# Reshaping a minibinder for ribulose-phosphate 3-epimerase

The starting design is a 69-residue minibinder that lays two helices against a mostly helical face of ribulose-phosphate 3-epimerase from Candidatus Kaiserbacteria.

Target sequence: MIVPAIIPKSLDDLKTKLTLLSFAPSVQIDVVDGEFVENISWPYEPKGAVTEAVPFLSNRQIEVDLMVKDQQKAAKEWQTAGAKRIVFHIEGLLDDTTSSSMLTKKNDSVLFGLAINNDTPIEKLDQFADQIDFVQMMGIATIGKQGEPFDERVLSRIAAVHSKYPNLPIGVDGAVSQTNLLSLKTAGATRFVAGSSILNADDPQAAYEQLLKITAD

Starting design: QLLDDDELIEEALQRVKRQFRKYLKEEGFDDEEAEKAVKQFERKYRKELEKLRRRRRRRRRRRRRRRRQ

Computed backbone of the complex, before any changes:
Amino acid sequence: MIVPAIIPKSLDDLKTKLTLLSFAPSVQIDVVDGEFVENISWPYEPKGAVTEAVPFLSNRQIEVDLMVKDQQKAAKEWQTAGAKRIVFHIEGLLDDTTSSSMLTKKNDSVLFGLAINNDTPIEKLDQFADQIDFVQMMGIATIGKQGEPFDERVLSRIAAVHSKYPNLPIGVDGAVSQTNLLSLKTAGATRFVAGSSILNADDPQAAYEQLLKITAD
Amino acid sequence: QLLDDDELIEEALQRVKRQFRKYLKEEGFDDEEAEKAVKQFERKYRKELEKLRRRRRRRRRRRRRRRRQ
């Protein structure tokens, strides 16, 4: 599955990009608070409320990647707004003794995933593996912005996680493009989040369809 | 496109194989275990590539038939 990604610069930007991406059944919204990483998005700057987006999220499978310090608060807000997949970042959970409780599911209609950066040992997943629905491997060394170069370390790390947790679905986010997609699929990934390779193409729908053809079974 | 160019595919695959060996060595795998994993990855990659190429040939045949109708 190919999932286009948006880092919203404003509510209007989010609306425009969701309309542009109407050909995709699923879209990921990247939210960045400027504290977890240096970049910042709507609803943190310009400041807004997640509820303002609700009219634009209908008839879509919305995924949210929480590059934020208070992941629990943001997860509640986006789940209330209708997000169906929530991605937490393990690097924000390792220093909090209550972190595992925020991954406890009370509602089977929402999937919880855990993203892991390439500098974080994959063994850190062991303490969360029974609480998550999927893993999101980061294909870039520096998260929170689009256009970063592909970090080839992710390929062997996907293969290692897939070998250790064969029933745990693996997604990839960061630098996904036509040049690496077959290798990512071969390593064991089944979900591919693509930002700039779709949004910066002359024809985003054609770019999406090209990626989709590579992943088809 | 990369997937239609055997030279570019081979270059990309050799780069991935080197990265696999490096990672597994850093994680303490011996040379035999690392090479087994690399060979398994390459076998899977070539299998997936062949599936993709077969599908593209079928789509091109269907488009040619539709244009002649």
């Amino acid at each position: 599955m190919i999932v286009p990604a948006i880092i919203p610069k404003s509510l209007d930007d989010l609306k425009t990009k969701l309309t542009l991406l109407s050909f995709a059944p699923s879209v990921q919204i990247d939210v960045v608070d400027g504290e977890f990483v240096e970049n910042i998005s709507w609803p943190y700057e310009p400041k807004g409320a997640v509820t303002e987006a609700v009219p634009f999220l209908s008839n879509r499978q919305i995924e949210v990647d929480l590059m934020v310090k208070d992941q629990q608060k943001a997860a509640k807000e986006w789940q209330t707004a209708g997000a169906k997949r929530i991605v937490f970042h393990i690097e924000g959970l390792l220093d909090d003794t209550t972190s595992s409780s925020m991954l406890t599911k009370k509602n089977d209609s929402v999937l919880f995933g855990l993203a892991i950066n390439n500098d974080t040992p994959i063994e850190k997943l062991d303490q969360f593996a029974d609480q998550i629905d999927f893993v999101q491997m980061m294909g870039i060394a520096t998260i929170g912005k689009q256009g970063e170069p592909f970090d080839e370390r992710v390929l062997s790390r996907i293969a290692a996680v897939h070998s250790k947790y064969p029933n745990l679905p693996i997604g990839v986010d960061g630098a996904v493009s036509q040049t690496n997609l077959l290798s990512l699929k071969t390593a064991g990934a089944t979900r591919f989040v693509a930002g700039s390779s779709i949004l910066n193409a002359d024809d985003p729908q054609a770019a999406y369809e090209q990626l989709l053809k590579i992943t088809a079974d | 496109q990369l997937l239609d160019d055997d030279e570019l595919i081979e270059e990309a695959l050799q780069r991935v194989k080197r990265q696999f060996r490096k990672y597994l060595k850093e994680e303490g795998f011996d040379d035999e275990e690392a090479e087994k994993a690399v060979k398994q990855f390459e076998r899977k990659y070539r299998k997936e590539l062949e599936k993709l190429r077969r599908r593209r040939r079928r789509r091109r045949r269907r488009r040619r038939r539709r244009r002649r109708q």

The binder's first helix runs along target E152 to A159, while its second covers target L182 to A187 and reaches the target's C-terminus. All structures and binding effects here are computed estimates, and none has been tested experimentally. Each design makes substitutions in the parent, the best binder so far.

## 1. L3->I and R15->M

Problem: What happens with L3->I in the N-terminal loop and R15->M in the first helix?

Solution: Predicted binding is weaker, so the parent stays. Binder L3 rests against target L182 and I214, whereas I3 finds no lasting partner. M15 touches target E152 but cannot form arginine's salt bridge. Either loss could be responsible.

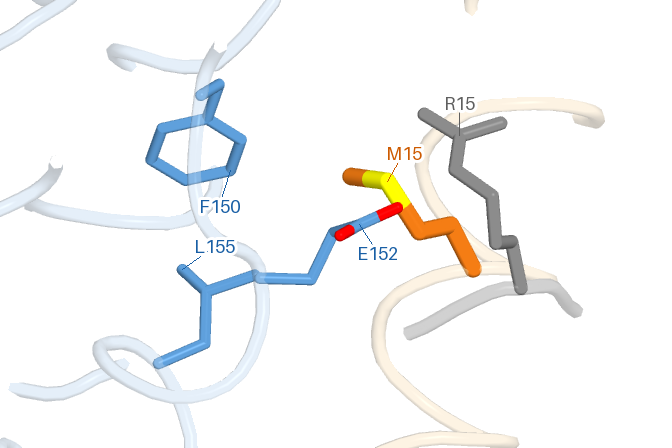
R15->M near target F150, E152 and L155, with the old side chain gray, the new one orange and target residues blue. Only one of the repeated predictions is pictured each time, with dashes for its possible hydrogen bonds; the discussion ignores those that don't recur across predictions.

## 2. Q1->H and L2->I

Problem: How do Q1->H and L2->I affect the design at its N-terminus?

Solution: Predicted binding is essentially unchanged, and the parent is kept. The hydrogen bond from binder position 1 moves from target Q178 to Q210, and I2 meets target T179 as leucine does. Both look like even trades.

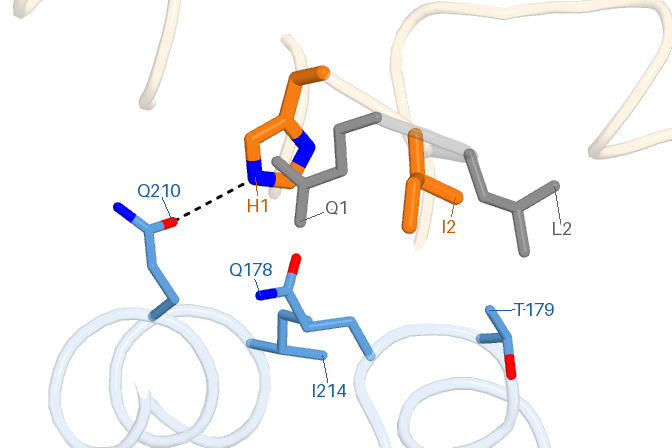
Q1->H and L2->I with target Q178, T179, Q210 and I214.

## 3. R15->Y and F41->Y

Problem: What follows from a new tyrosine in each helix, R15->Y and F41->Y?

Solution: Predicted affinity decreases sharply, and the parent stays. The variant has no reliable modeled placement. In the parent, R15 pairs with target E152 and F41 lies against target S183, T186 and A187. Removing the charge or crowding a hydroxyl into that patch may be to blame.

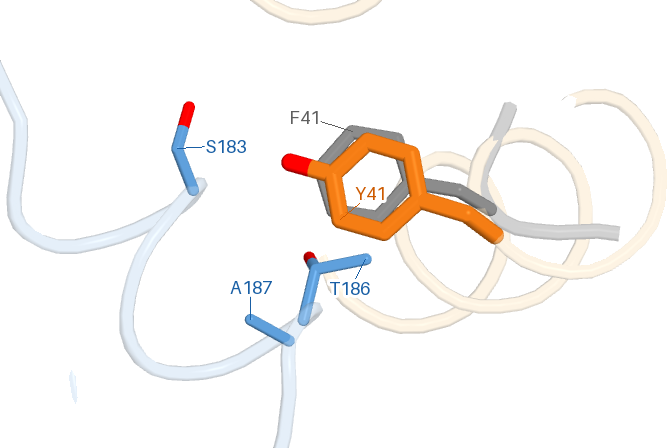
F41->Y overlaid on the parent's pose, beside target S183, T186 and A187.

## 4. V16->I and E48->N

Problem: What do V16->I in the first helix and E48->N in the second do?

Solution: Predicted binding is improved, making this the new parent. Binder I16 keeps valine's contact with target L155 using a larger nonpolar side chain. Position 48 exchanges a salt bridge to target K185 for a hydrogen bond to target T186. A snugger fit or the new bond could explain the result.

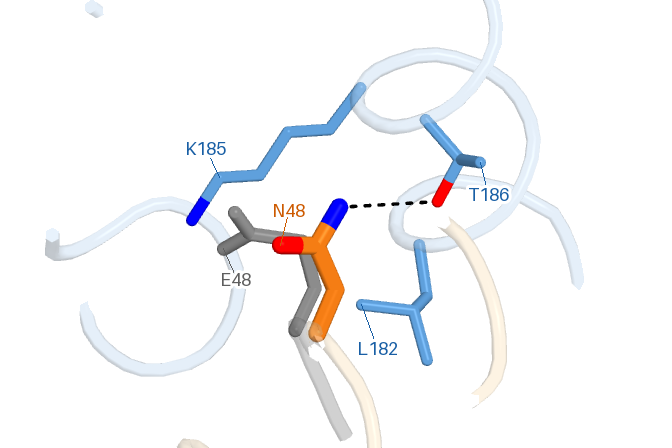
E48->N with target L182, K185 and T186.

## 5. L49->D and R59->D

Problem: How does the design respond to L49->D and R59->D in the second helix?

Solution: There is a large predicted loss, and neither is kept. The model cannot place this variant with confidence. The parent's L49 touches target L182, and its R59 touches target K213. Aspartate might complement the lysine, so a charge against nonpolar L182 is the likelier culprit.

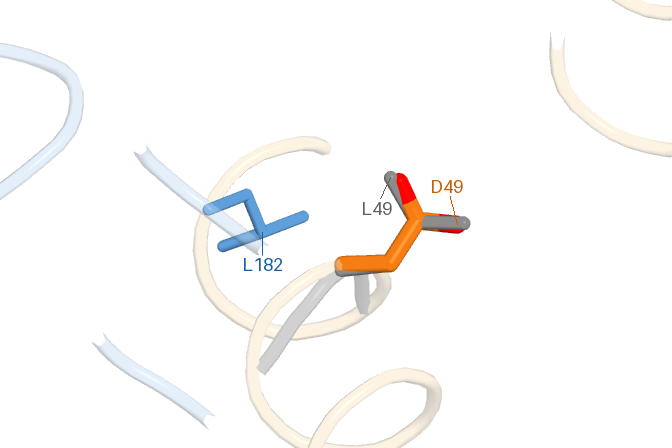
L49->D overlaid on the parent's pose, beside target L182.

## 6. L49->M and L52->V

Problem: What if the second helix takes the nonpolar substitutions L49->M and L52->V?

Solution: Predicted binding is much weaker, leaving the parent in place. No dependable docked arrangement emerges. The parent's L49 and L52 meet target L182 and I214 respectively, which suggests that side-chain shape and reach matter here as well as hydrophobicity.

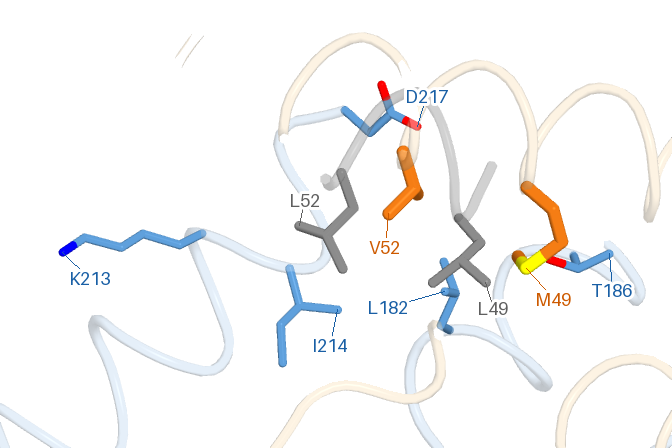
L49->M and L52->V with target L182, T186, K213, I214 and D217.

## 7. Q1->S and A37->I

Problem: Neither position has a steady target partner in the parent, so what comes of Q1->S and A37->I?

Solution: Predicted affinity increases, and both carry forward. S1 remains free, while I37 in the second helix only grazes target A159 and S163. Elsewhere, binder Y23, L24 and E27 gain contact with target R153, S156 and I122 respectively, as binder L3 and R15 lose packing. A subtle resettling may help, but the substituted residues' own contacts explain little.

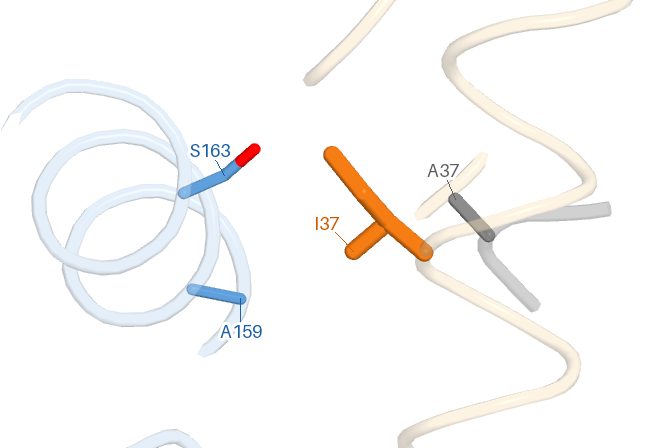
A37->I with target A159 and S163.

## 8. E27->D and F29->K

Problem: What is the effect of E27->D in the first helix and F29->K in the loop after it?

Solution: The pair is predicted to diminish binding greatly, so the parent stays. Binder E27 hydrogen-bonds to the backbone of target I122 and forms a salt bridge with target R157. The shorter D27 pairs instead with target K164 in a shifted pose. K29 gives up phenylalanine's contact with target A160, and binder F20 leaves target L155. Either original residue may help hold the helix in register.

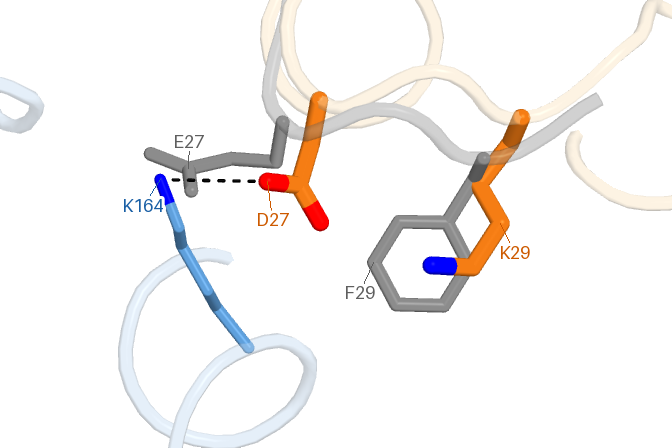
E27->D and F29->K near target K164, with the parent overlaid on the new pose.

## 9. F29->L and F41->Q

Problem: What happens when F29->L and F41->Q replace two aromatic rings?

Solution: Predicted binding is reduced, and the parent is retained. L29 no longer holds target A160. Q41 touches target A159 and hydrogen-bonds to the backbone of target T186, replacing the ring's contacts with target S183, T186 and A187. The new bond apparently cannot offset the design's lost packing.

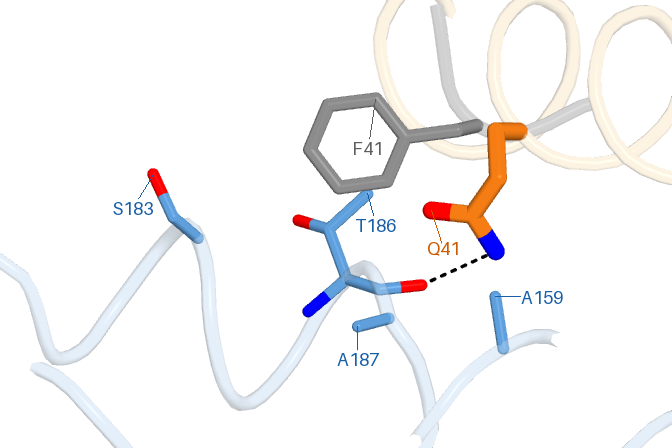
F41->Q with target A159, S183, T186 and A187.

## 10. E27->F and K44->R

Problem: How does the design fare with E27->F in the first helix and K44->R in the second?

Solution: Predicted affinity decreases, so neither is adopted. F27 spreads over a broad patch including target I122, A160 and Y165, but glutamate's bonds to target I122 and R157 disappear. The pose shifts, and binder F20 leaves target L155 and S156. Position 44 only brushes target T186 either way. Broader contact at one position need not improve the whole interface.

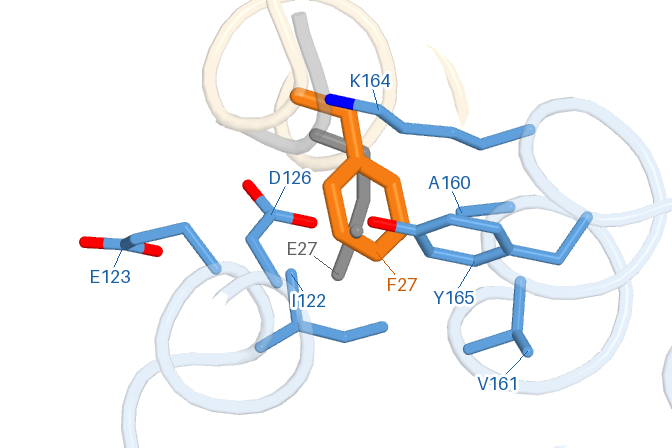
E27->F among target I122, E123, D126, A160, V161, K164 and Y165, with the parent overlaid on the new pose.

## 11. L52->N and R59->L

Problem: What do L52->N and R59->L do along the second helix?

Solution: The result is a predicted loss, and the parent stands. Polar N52 loses leucine's contact with target I214 and only skims target L182 and D217. L59 removes a positive charge near target K213, but also the contact with it. Binder Y45 and L49 both leave target L182, suggesting a looser helix.

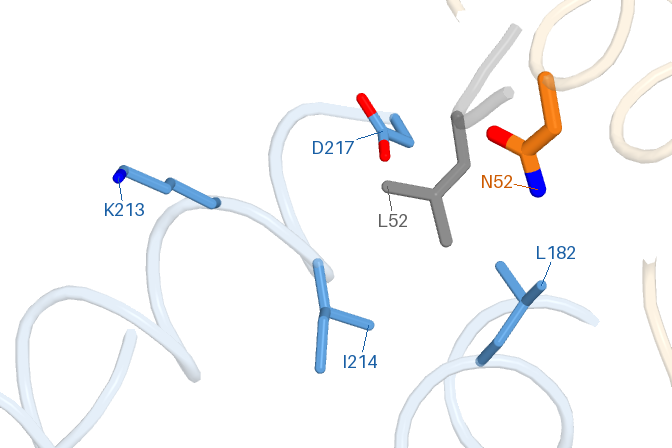
L52->N with target L182, K213, I214 and D217.

## 12. Y23->K and F41->N

Problem: What results from Y23->K in the first helix and F41->N in the second?

Solution: Predicted binding is greatly reduced, and the parent stays. The variant's placement is uncertain. Lysine would bring a like charge toward target R153, which the parent's Y23 touches, and small, polar asparagine probably cannot cover the patch beneath binder F41.

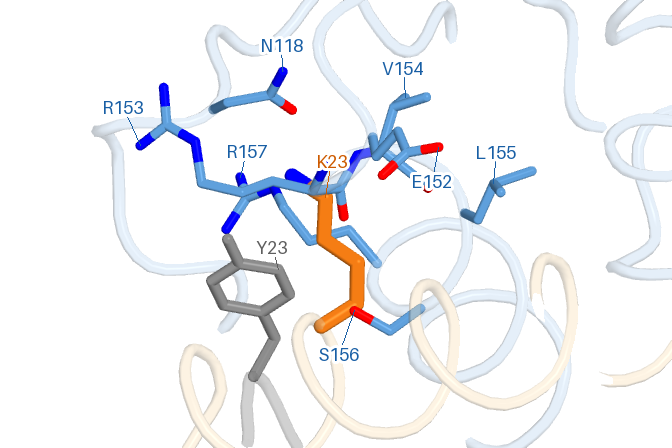
Y23->K overlaid on the parent's pose, near target N118 and E152 through R157.

## 13. I16->Y and Y45->S

Problem: What if I16->Y adds a ring to the first helix while Y45->S takes one from the second?

Solution: Predicted affinity decreases steeply, so both are dropped. No trustworthy pose is found. Tyrosine may be too bulky where the parent's I16 meets target L155, and serine is probably too small to replace Y45 against target L182, S183 and T186.

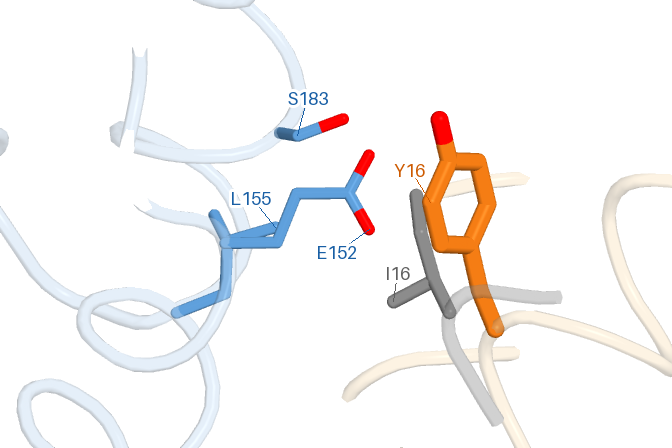
I16->Y with target E152, L155 and S183.

## 14. F20->H and L52->Y

Problem: How do F20->H in the first helix and L52->Y in the second change the design?

Solution: Together they are predicted to boost binding, and this becomes the parent. H20 loses contact with target A159 but stays against target L155 and S156, adding hydrogen bonds to the serine. Y52 keeps target I214, reaches K213 and hydrogen-bonds to Q210. Binder L3 and R15 also regain their packing. Both new rings combine surface contact with polar bonding, so either may contribute.

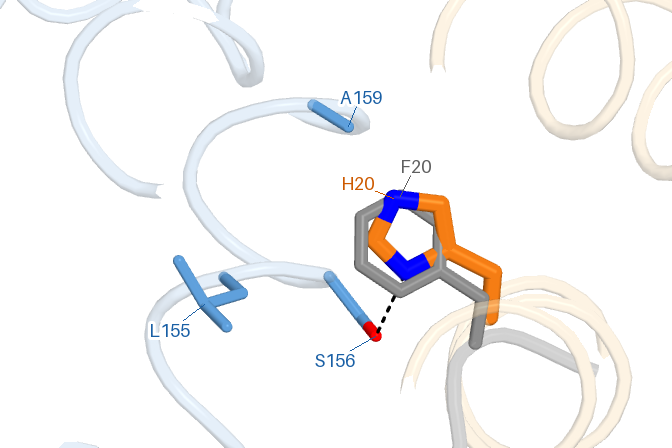
F20->H with target L155, S156 and A159.

## 15. L49->A and R57->A

Problem: What is the effect of two alanines in the second helix, L49->A and R57->A?

Solution: Predicted binding is weaker, and the parent remains. A49 scarcely reaches target L182, and binder R15 and F41 lose some packing. Position 57 has no steady target contact before or after, so the shortened side chain at 49 is the likelier cause.

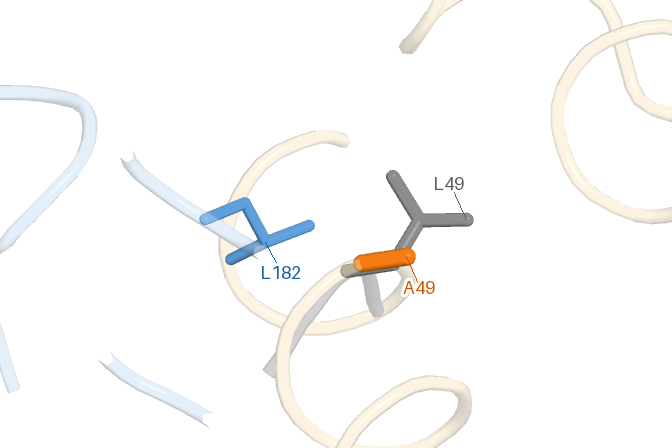
L49->A with target L182.

## What this target wants from a binder

Design 14 is the best overall, with much stronger predicted binding than the start and a confidently modeled interface. It carries Q1->S, V16->I, F20->H, A37->I, E48->N and L52->Y.

Final design: SLLDDDELIEEALQRIKRQHRKYLKEEGFDDEEAEKIVKQFERKYRKNLEKYRRRRRRRRRRRRRRRRQ

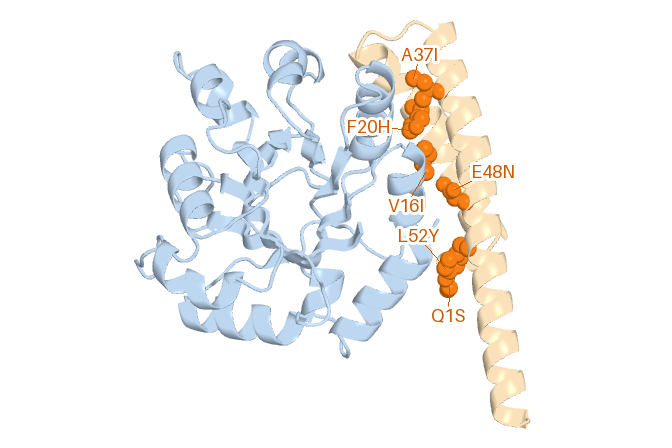
The final complex, with the target pale blue, the binder pale orange and side chains that differ from the start as orange spheres.

Because the substitutions come in pairs, preferences at single positions are inferences. Along the binder's first helix and the following loop, the predictions favor R15 and E27 as charge partners for target E152 and R157. They also favor a branched nonpolar residue at 16 against target L155, a hydrogen-bonding ring at 20 beside target S156, and aromatics at 23 and 29 against target R153 and A160.

On the second helix, they favor F41, Y45 and L49 covering the target patch from L182 to A187, with binder N48 bonding to target T186 and binder Y52 spanning target Q210, K213 and I214. They disfavor shrinking or charging these packing residues, giving up the salt bridges at 15 and 27, and assuming that a similar side chain will fit equally well.